Editing a minibinder against a rubrerythrin diiron-binding domain

The target was a bacterial rubrerythrin diiron-binding domain-containing protein.

Target sequence: MTIQTASEGISFARELETKSADFYEQLAGKFPAQAETFRSYAAANKKHVTNIERAYYGVITDAIEGCYAFKLEPEQYPLDWELGEVPELSSVLAKALQNEETIVRFYKEAAEQSKGTMADVPRAFLLVARKHEERIEELKSLAARQ

Starting binder sequence: MKKKLTKKEKKDYIEILEDYAEVIEKIIENLNKLLKKPTEKNLKLAKEIAKDLKKTIKDFLKLYEEFKEKLKENQ

A model of the two together, with the target as the first chain:
Amino acid sequence: MTIQTASEGISFARELETKSADFYEQLAGKFPAQAETFRSYAAANKKHVTNIERAYYGVITDAIEGCYAFKLEPEQYPLDWELGEVPELSSVLAKALQNEETIVRFYKEAAEQSKGTMADVPRAFLLVARKHEERIEELKSLAARQ
Amino acid sequence: MKKKLTKKEKKDYIEILEDYAEVIEKIIENLNKLLKKPTEKNLKLAKEIAKDLKKTIKDFLKLYEEFKEKLKENQ
């Protein structure tokens, strides 16, 4: 289903960040040596949600009641949060990297599409994208040591 | 192994909880604004963001309970 309204876009961002937080919390439980890092990522995901929501609800307070245009296709942003019963760290890091790269693509496209119509929301999307890019570099470094 | 919350982790919990409180306030302000002029469009939007409020409060309470439990483990 195409994401078209502002509300639909914010809901999708909220969902992906929430699932990402749950994913990293599960990893923290399964990989004690990396648990602090993974819990830090889950905490960051929760901050991403509040940052986006602050920007969105700031606009809706001063803005028109209408929807704002996106044309985002969820199938272009495949995310895989599944862990096996006994996950291997190298496999999990590869999956995490794929998910993070997809999340960055989503936020950059969402920011481009909402530019000029959603006030501070595109900037919030880009700031969150940058946080995910930083996480990608950290994950690459961790994977290289495996 | 049971893990004590670090100073940074405690700070993160507090900041996120404060952020949720700010979002909750903004949603309530929006609801008040929409209900002052209760057109059919405004009532429909108010219903939508009331769902958002409920979800945000649930997220806040979940995090708050998690924080409380982890603080007890530090004791």

Nothing here was measured; every structure and outcome is a prediction.

Trial 1 made the edit D19L in the binder's first helix and gave a predicted loss. Neither the starting design nor the variant could be placed reliably on the target, so contacts could not explain the result. The starting design remained the parent, the best design so far and the basis for the next edit.

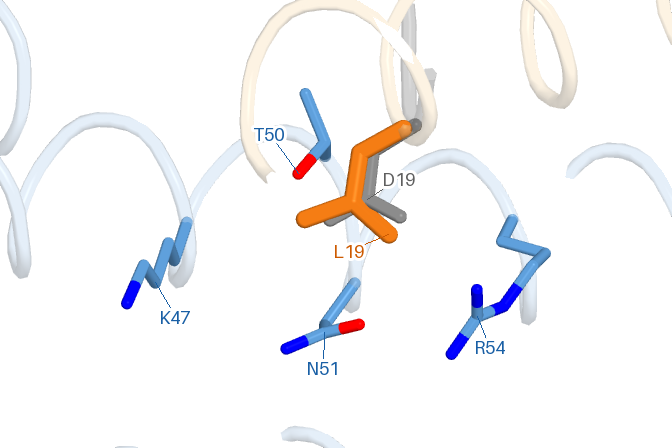
D19L near target K47, T50, N51 and R54, with the old side chain in gray, the new one in orange and target residues in blue. The close-ups each come from a single predicted structure, whose polar contacts are dashed; the discussion ignores those that don't recur across predictions.

Trial 2, E15I, was predicted to be deleterious. It exchanged a first-helix acid for a branched hydrocarbon, but with the binding mode still uncertain, no contact could be blamed.

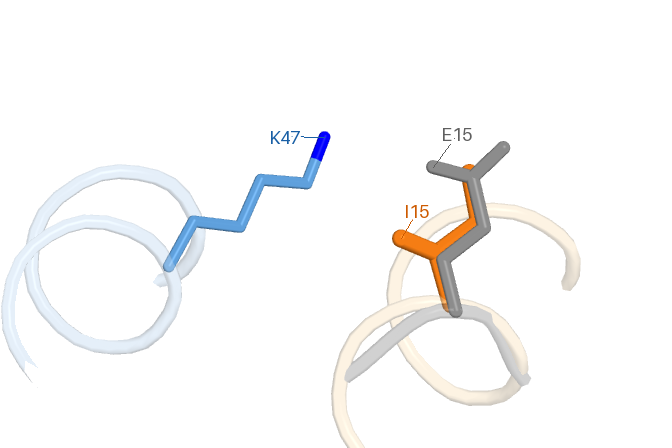
E15I beside target K47.

In trial 3, K26L raised predicted affinity. The binder now had a well-defined pose, with L26 of its first helix resting against target R54 and Y57. Leucine probably suited the tyrosine ring and the arginine's hydrocarbon stem, whereas lysine would have brought positive charges together. This variant became the parent.

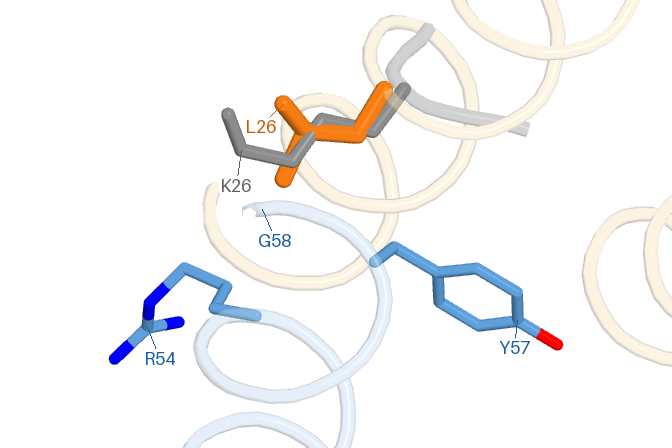
K26L with target R54, Y57 and G58.

Trial 4 combined I16L and L26Y, for a large predicted loss. In the parent, I16 lay against target A43, K46 and K47, and L26 against target R54 and Y57. The variant had no dependable pose. Altered branching or the larger ring may have spoiled the fit, but the two effects could not be separated.

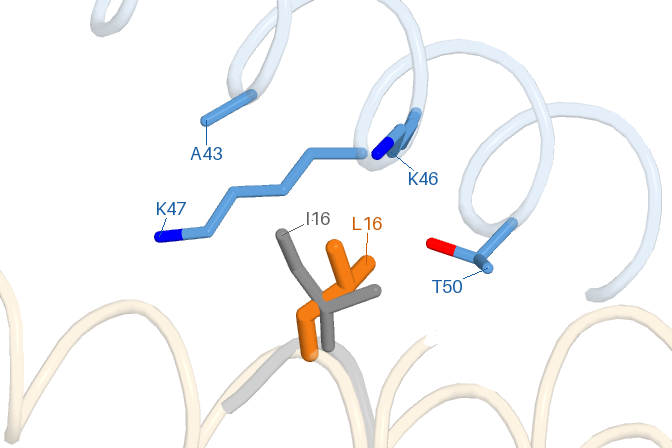
I16L among target A43, K46, K47 and T50.

Trial 5 paired D19S with K55E, and predicted affinity fell. Binder D19 had made a hydrogen bond to target T50 and a salt bridge to target R54, while K55, on the binder's second helix, sat near the like charge of target R14. Reversing that charge might have eased repulsion, yet the pose became uncertain, and neither edit could be singled out.

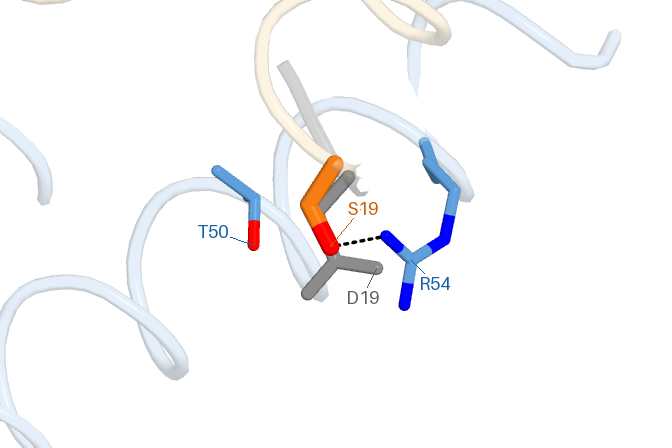
D19S near target T50 and R54.

Trial 6, F60Y, was predicted to be neutral. Neither ring made a persistent target contact from this second-helix position, so the added hydroxyl presumably had little bearing on the interface. The edit was not kept.

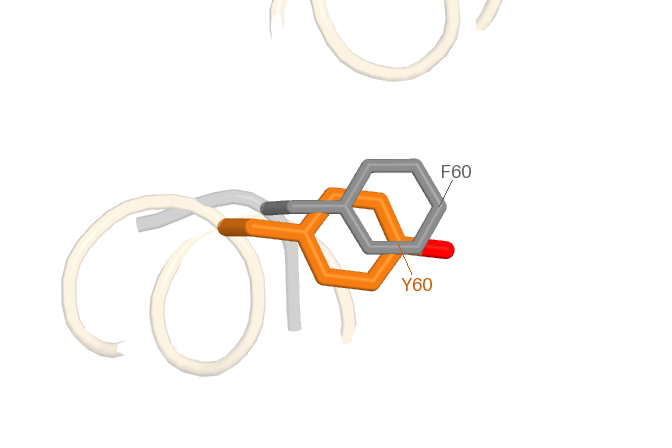
F60Y, with no target residue close enough to be drawn.

In trial 7, N30E was predicted to destabilize the complex. Binder N30 had hydrogen-bonded to the backbone of target Y57 and leaned on target I60 and T61; with glutamate, no clear pose emerged. A longer, charged side chain lacking the amide's hydrogen-bond donor probably suited this spot poorly.

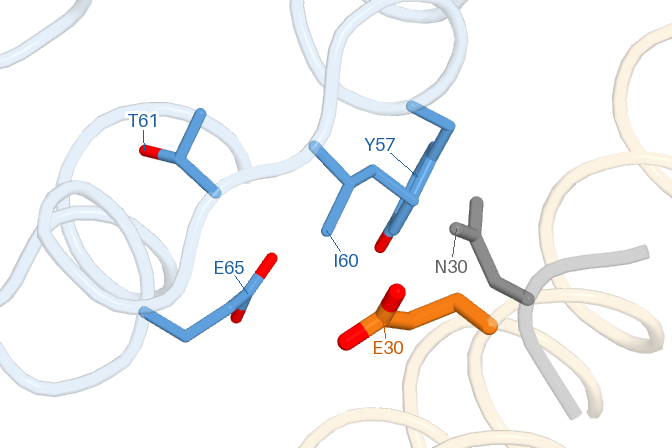
N30E with target Y57, I60, T61 and E65.

Trial 8 tested L26A and returned a predicted loss. The binder no longer settled into a reliable position, plausibly because a methyl group could not cover target R54 and Y57 as leucine had.

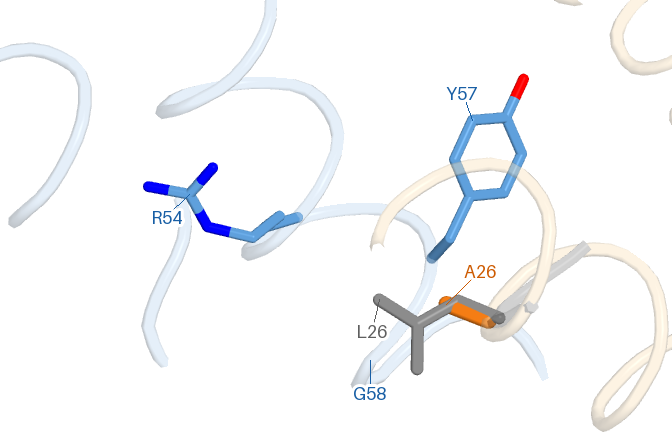
L26A beside target R54, Y57 and G58.

Trial 9 introduced K3E and K55R, giving a large predicted gain. In a binder loop, K3 had lacked a steady partner, whereas E3 formed a salt bridge with target R39. Binder R55 remained near the positive charge of target R14, but now lay against that residue and formed a salt bridge with target E53. Elsewhere, binder K8 gained a hydrogen bond to target S40, and binder D12 lost its packing against target K47. Either new charge pair may have helped; neither was tested alone. Both edits joined K26L in the parent.

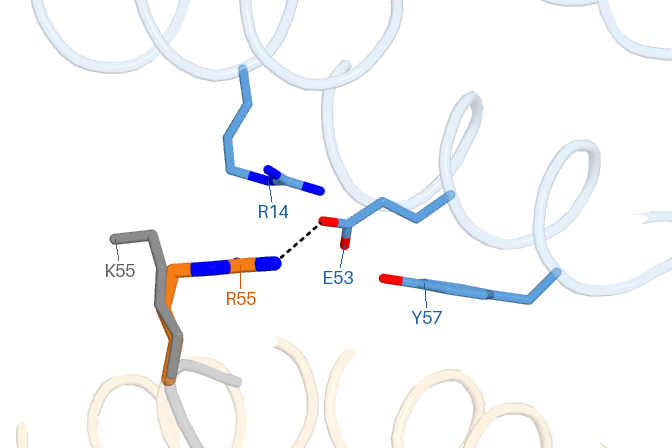
K55R with target R14, E53 and Y57.

With I16T in trial 10, predicted affinity fell sharply. Isoleucine had nestled against target A43, K46 and K47, but threonine only grazed the lysines, and the bond from binder K8 to target S40 disappeared. This patch seemed to need a larger nonpolar group against the lysine stems.

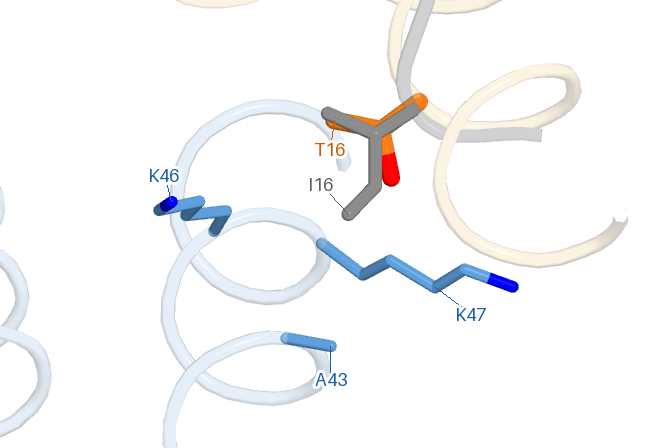
I16T near target A43, K46 and K47.

Trial 11, D12Q, was predicted to be deleterious. Aspartate had contacted target A43 and formed a salt bridge with target K47, while neutral glutamine merely brushed target S40 and A43. The lost charge pair was a likely cause. Binder K8 also lost its hydrogen bond, and binder E48 came near the like charge of target E65.

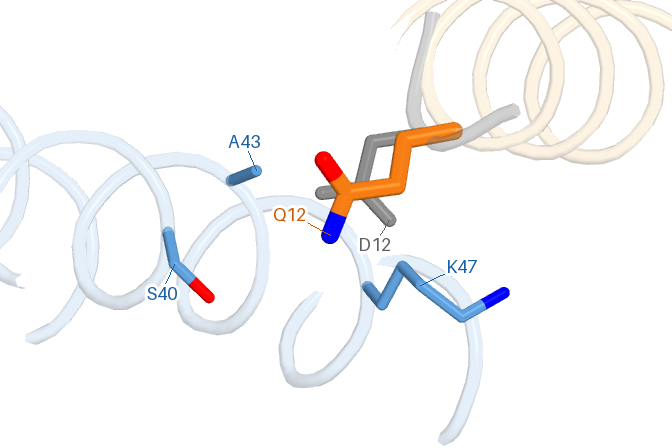
D12Q with target S40, A43 and K47.

Trial 12 made E9K and K41D, which together were predicted to destabilize the complex greatly. Binder E9 had formed a salt bridge with target R39, and binder K41 had skimmed target G66; neither replacement held a contact. Binder K8 and D12 also lost contacts, and new ones, including a salt bridge from binder D52 to target R14, did not compensate. Losing the acid beside target R39 may have mattered, though that edit was not isolated.

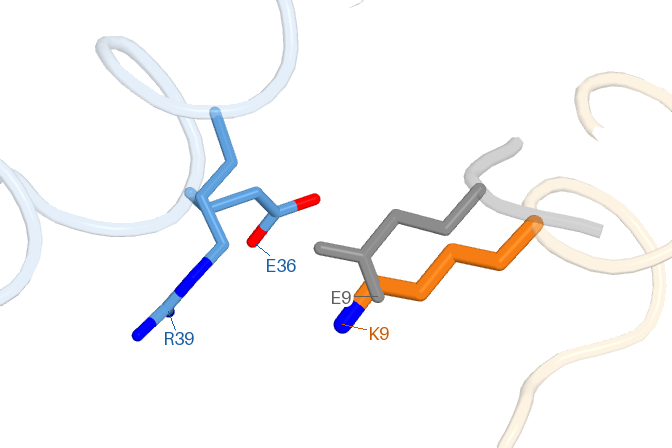
E9K near target E36 and R39.

In trial 13, D19F produced a large predicted loss. The ring lay against target K47, T50 and R54, replacing aspartate's hydrogen bond and salt bridge. Binder E22 gained a salt bridge to target R54, and binder D12 regained its packing against target K47. Given the loss despite these additions, the ring may have been too bulky for the gap between the helices.

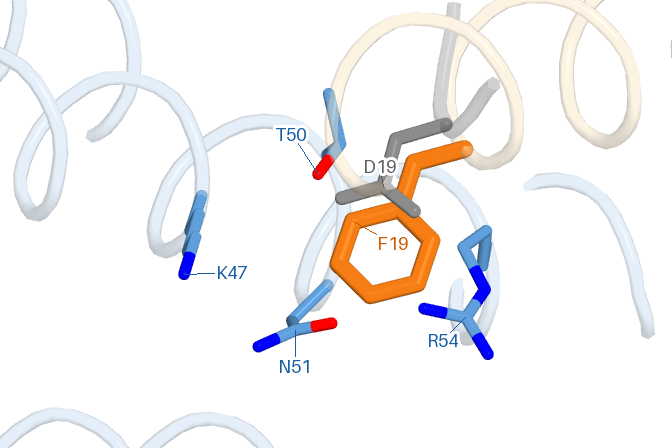
D19F among target K47, T50, N51 and R54.

Trial 14 combined E22K with V23W, and predicted affinity fell steeply. Binder E22 had rested on target R54, and binder V23 on target E53 and Y57. The variant could not be positioned with confidence. Repulsion between lysine and arginine, crowding by tryptophan, or both could have been responsible.

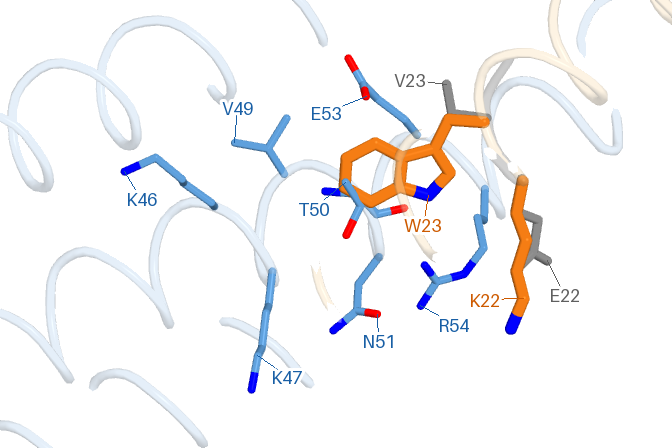
V23W and E22K laid onto the parent's pose, with target residues including T50, E53 and R54.

Trial 15, I27Y, was predicted to be strongly deleterious. Isoleucine had sat against target Y57, and its replacement left the binding mode unresolved. A long, rigid phenol may not have fitted where the compact aliphatic group did.

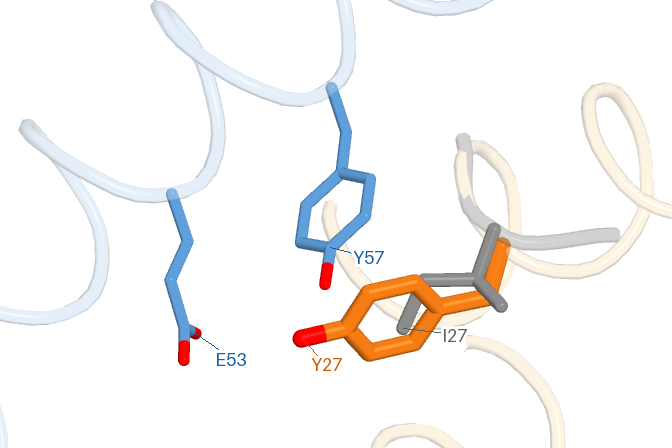
I27Y beside target E53 and Y57.

In trial 16, E9Y brought a predicted loss. Tyrosine still reached target R39, but packing replaced the salt bridge, suggesting that charge was worth more here than aromatic surface.

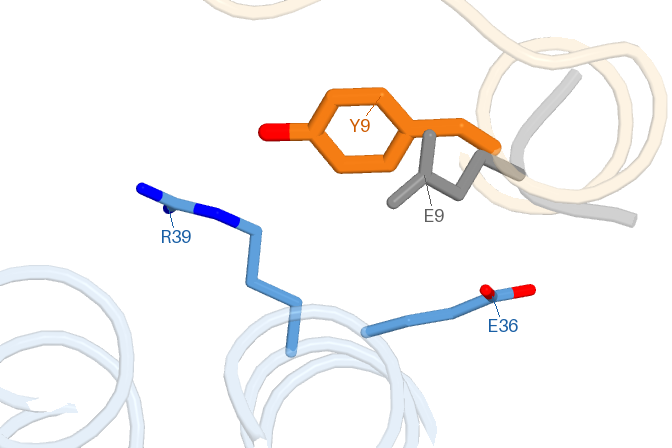
E9Y with target E36 and R39.

Trial 17 tested L26Q, and the predicted loss was large. Glutamine contacted target R54 and Y57 as leucine had, and binder E22 even gained a salt bridge to target R54. The contacts alone did not explain the result, but partly burying a polar amide may have cost more than it returned.

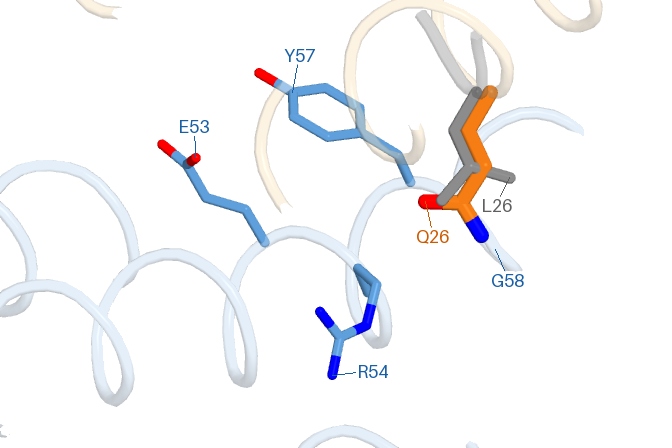
L26Q near target E53, R54, Y57 and G58.

Trial 18 paired I16D and L26D and was predicted to destabilize the complex severely. No trustworthy pose remained. Although the old side chains had lain against target K46, K47 and R54, acids did not profit from these positive neighbours, consistent with both sites needing nonpolar contact. Each edit's share was unknown.

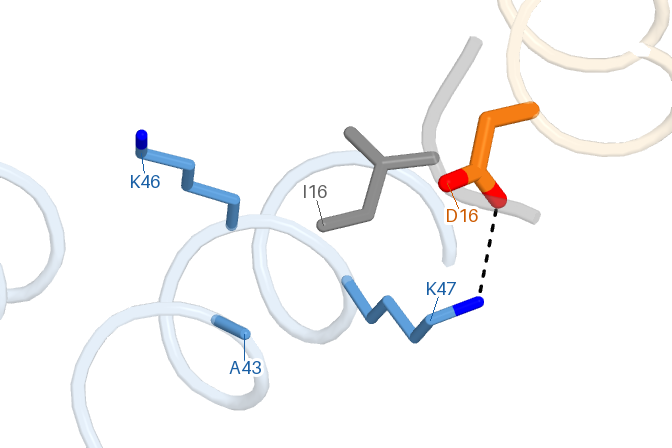
I16D with target A43, K46 and K47.

Trial 19, D19G, was predicted to be beneficial. Glycine gave up the hydrogen bond to target T50 and the salt bridge to target R54, keeping only glancing contact with them. Binder E22 now paired with target R54, and binder D12 settled against target K47. Both changes had also accompanied D19F, so they could not explain the gain by themselves. Removing the side chain perhaps let the helices fit together more comfortably. The edit was kept.

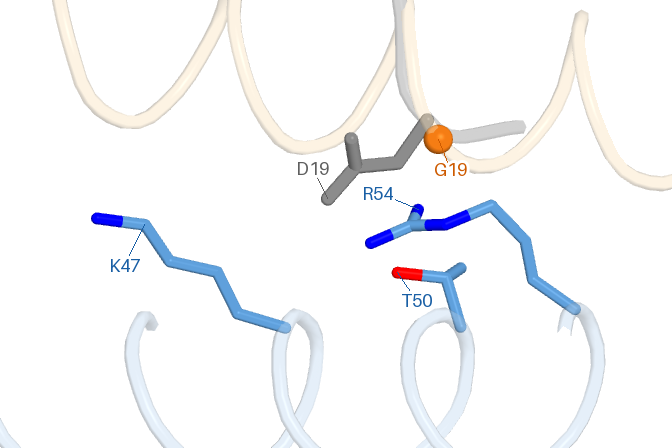
D19G near target K47, T50 and R54.

The best design overall carried K3E, D19G, K26L and K55R, with a confidently modelled interface and a large predicted gain over the start.

Final binder sequence: MKEKLTKKEKKDYIEILEGYAEVIELIIENLNKLLKKPTEKNLKLAKEIAKDLKRTIKDFLKLYEEFKEKLKENQ

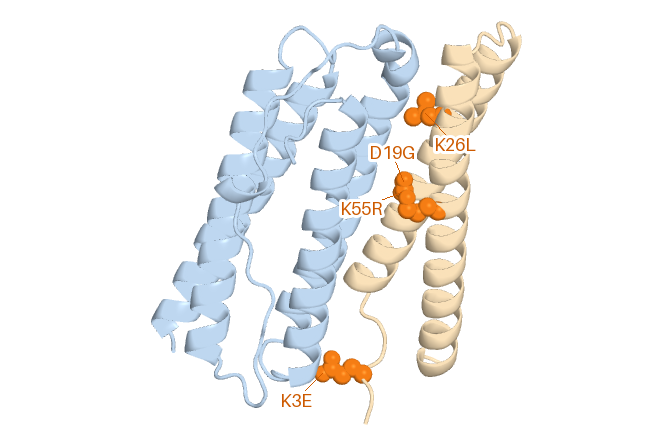
The final complex, with the target in pale blue, the binder in pale orange and side chains that differ from the start as orange spheres.

The predictions favored a binder whose first helix presented an aliphatic stripe: I16 against target A43, K46 and K47, and V23, L26 and I27 around target Y57. Leucine at binder position 26 was enough to establish a pose, and beat lysine, alanine and glutamine. Binder N30 extended the stripe with a hydrogen bond to the target backbone. At binder position 19, glycine was preferred to aspartate, while leucine and phenylalanine were disfavored; serine was tried only alongside another edit.

Around that stripe, the predictions favored complementary charges: binder E3 and E9 at target R39, binder D12 and E15 at target K47, and binder E22 at target R54. From the second helix, binder R55 paired with target E53, though its benefit was seen only together with E3. Binder D52 hydrogen-bonded to target Y57 and binder L45 covered target I60 and I64, but neither was varied. The changes to avoid, by these predictions, were polar groups at binder positions 16 and 26, aromatic bulk at 19 and 27, glutamate at 30, and removal of the acids at 9, 12 and 15.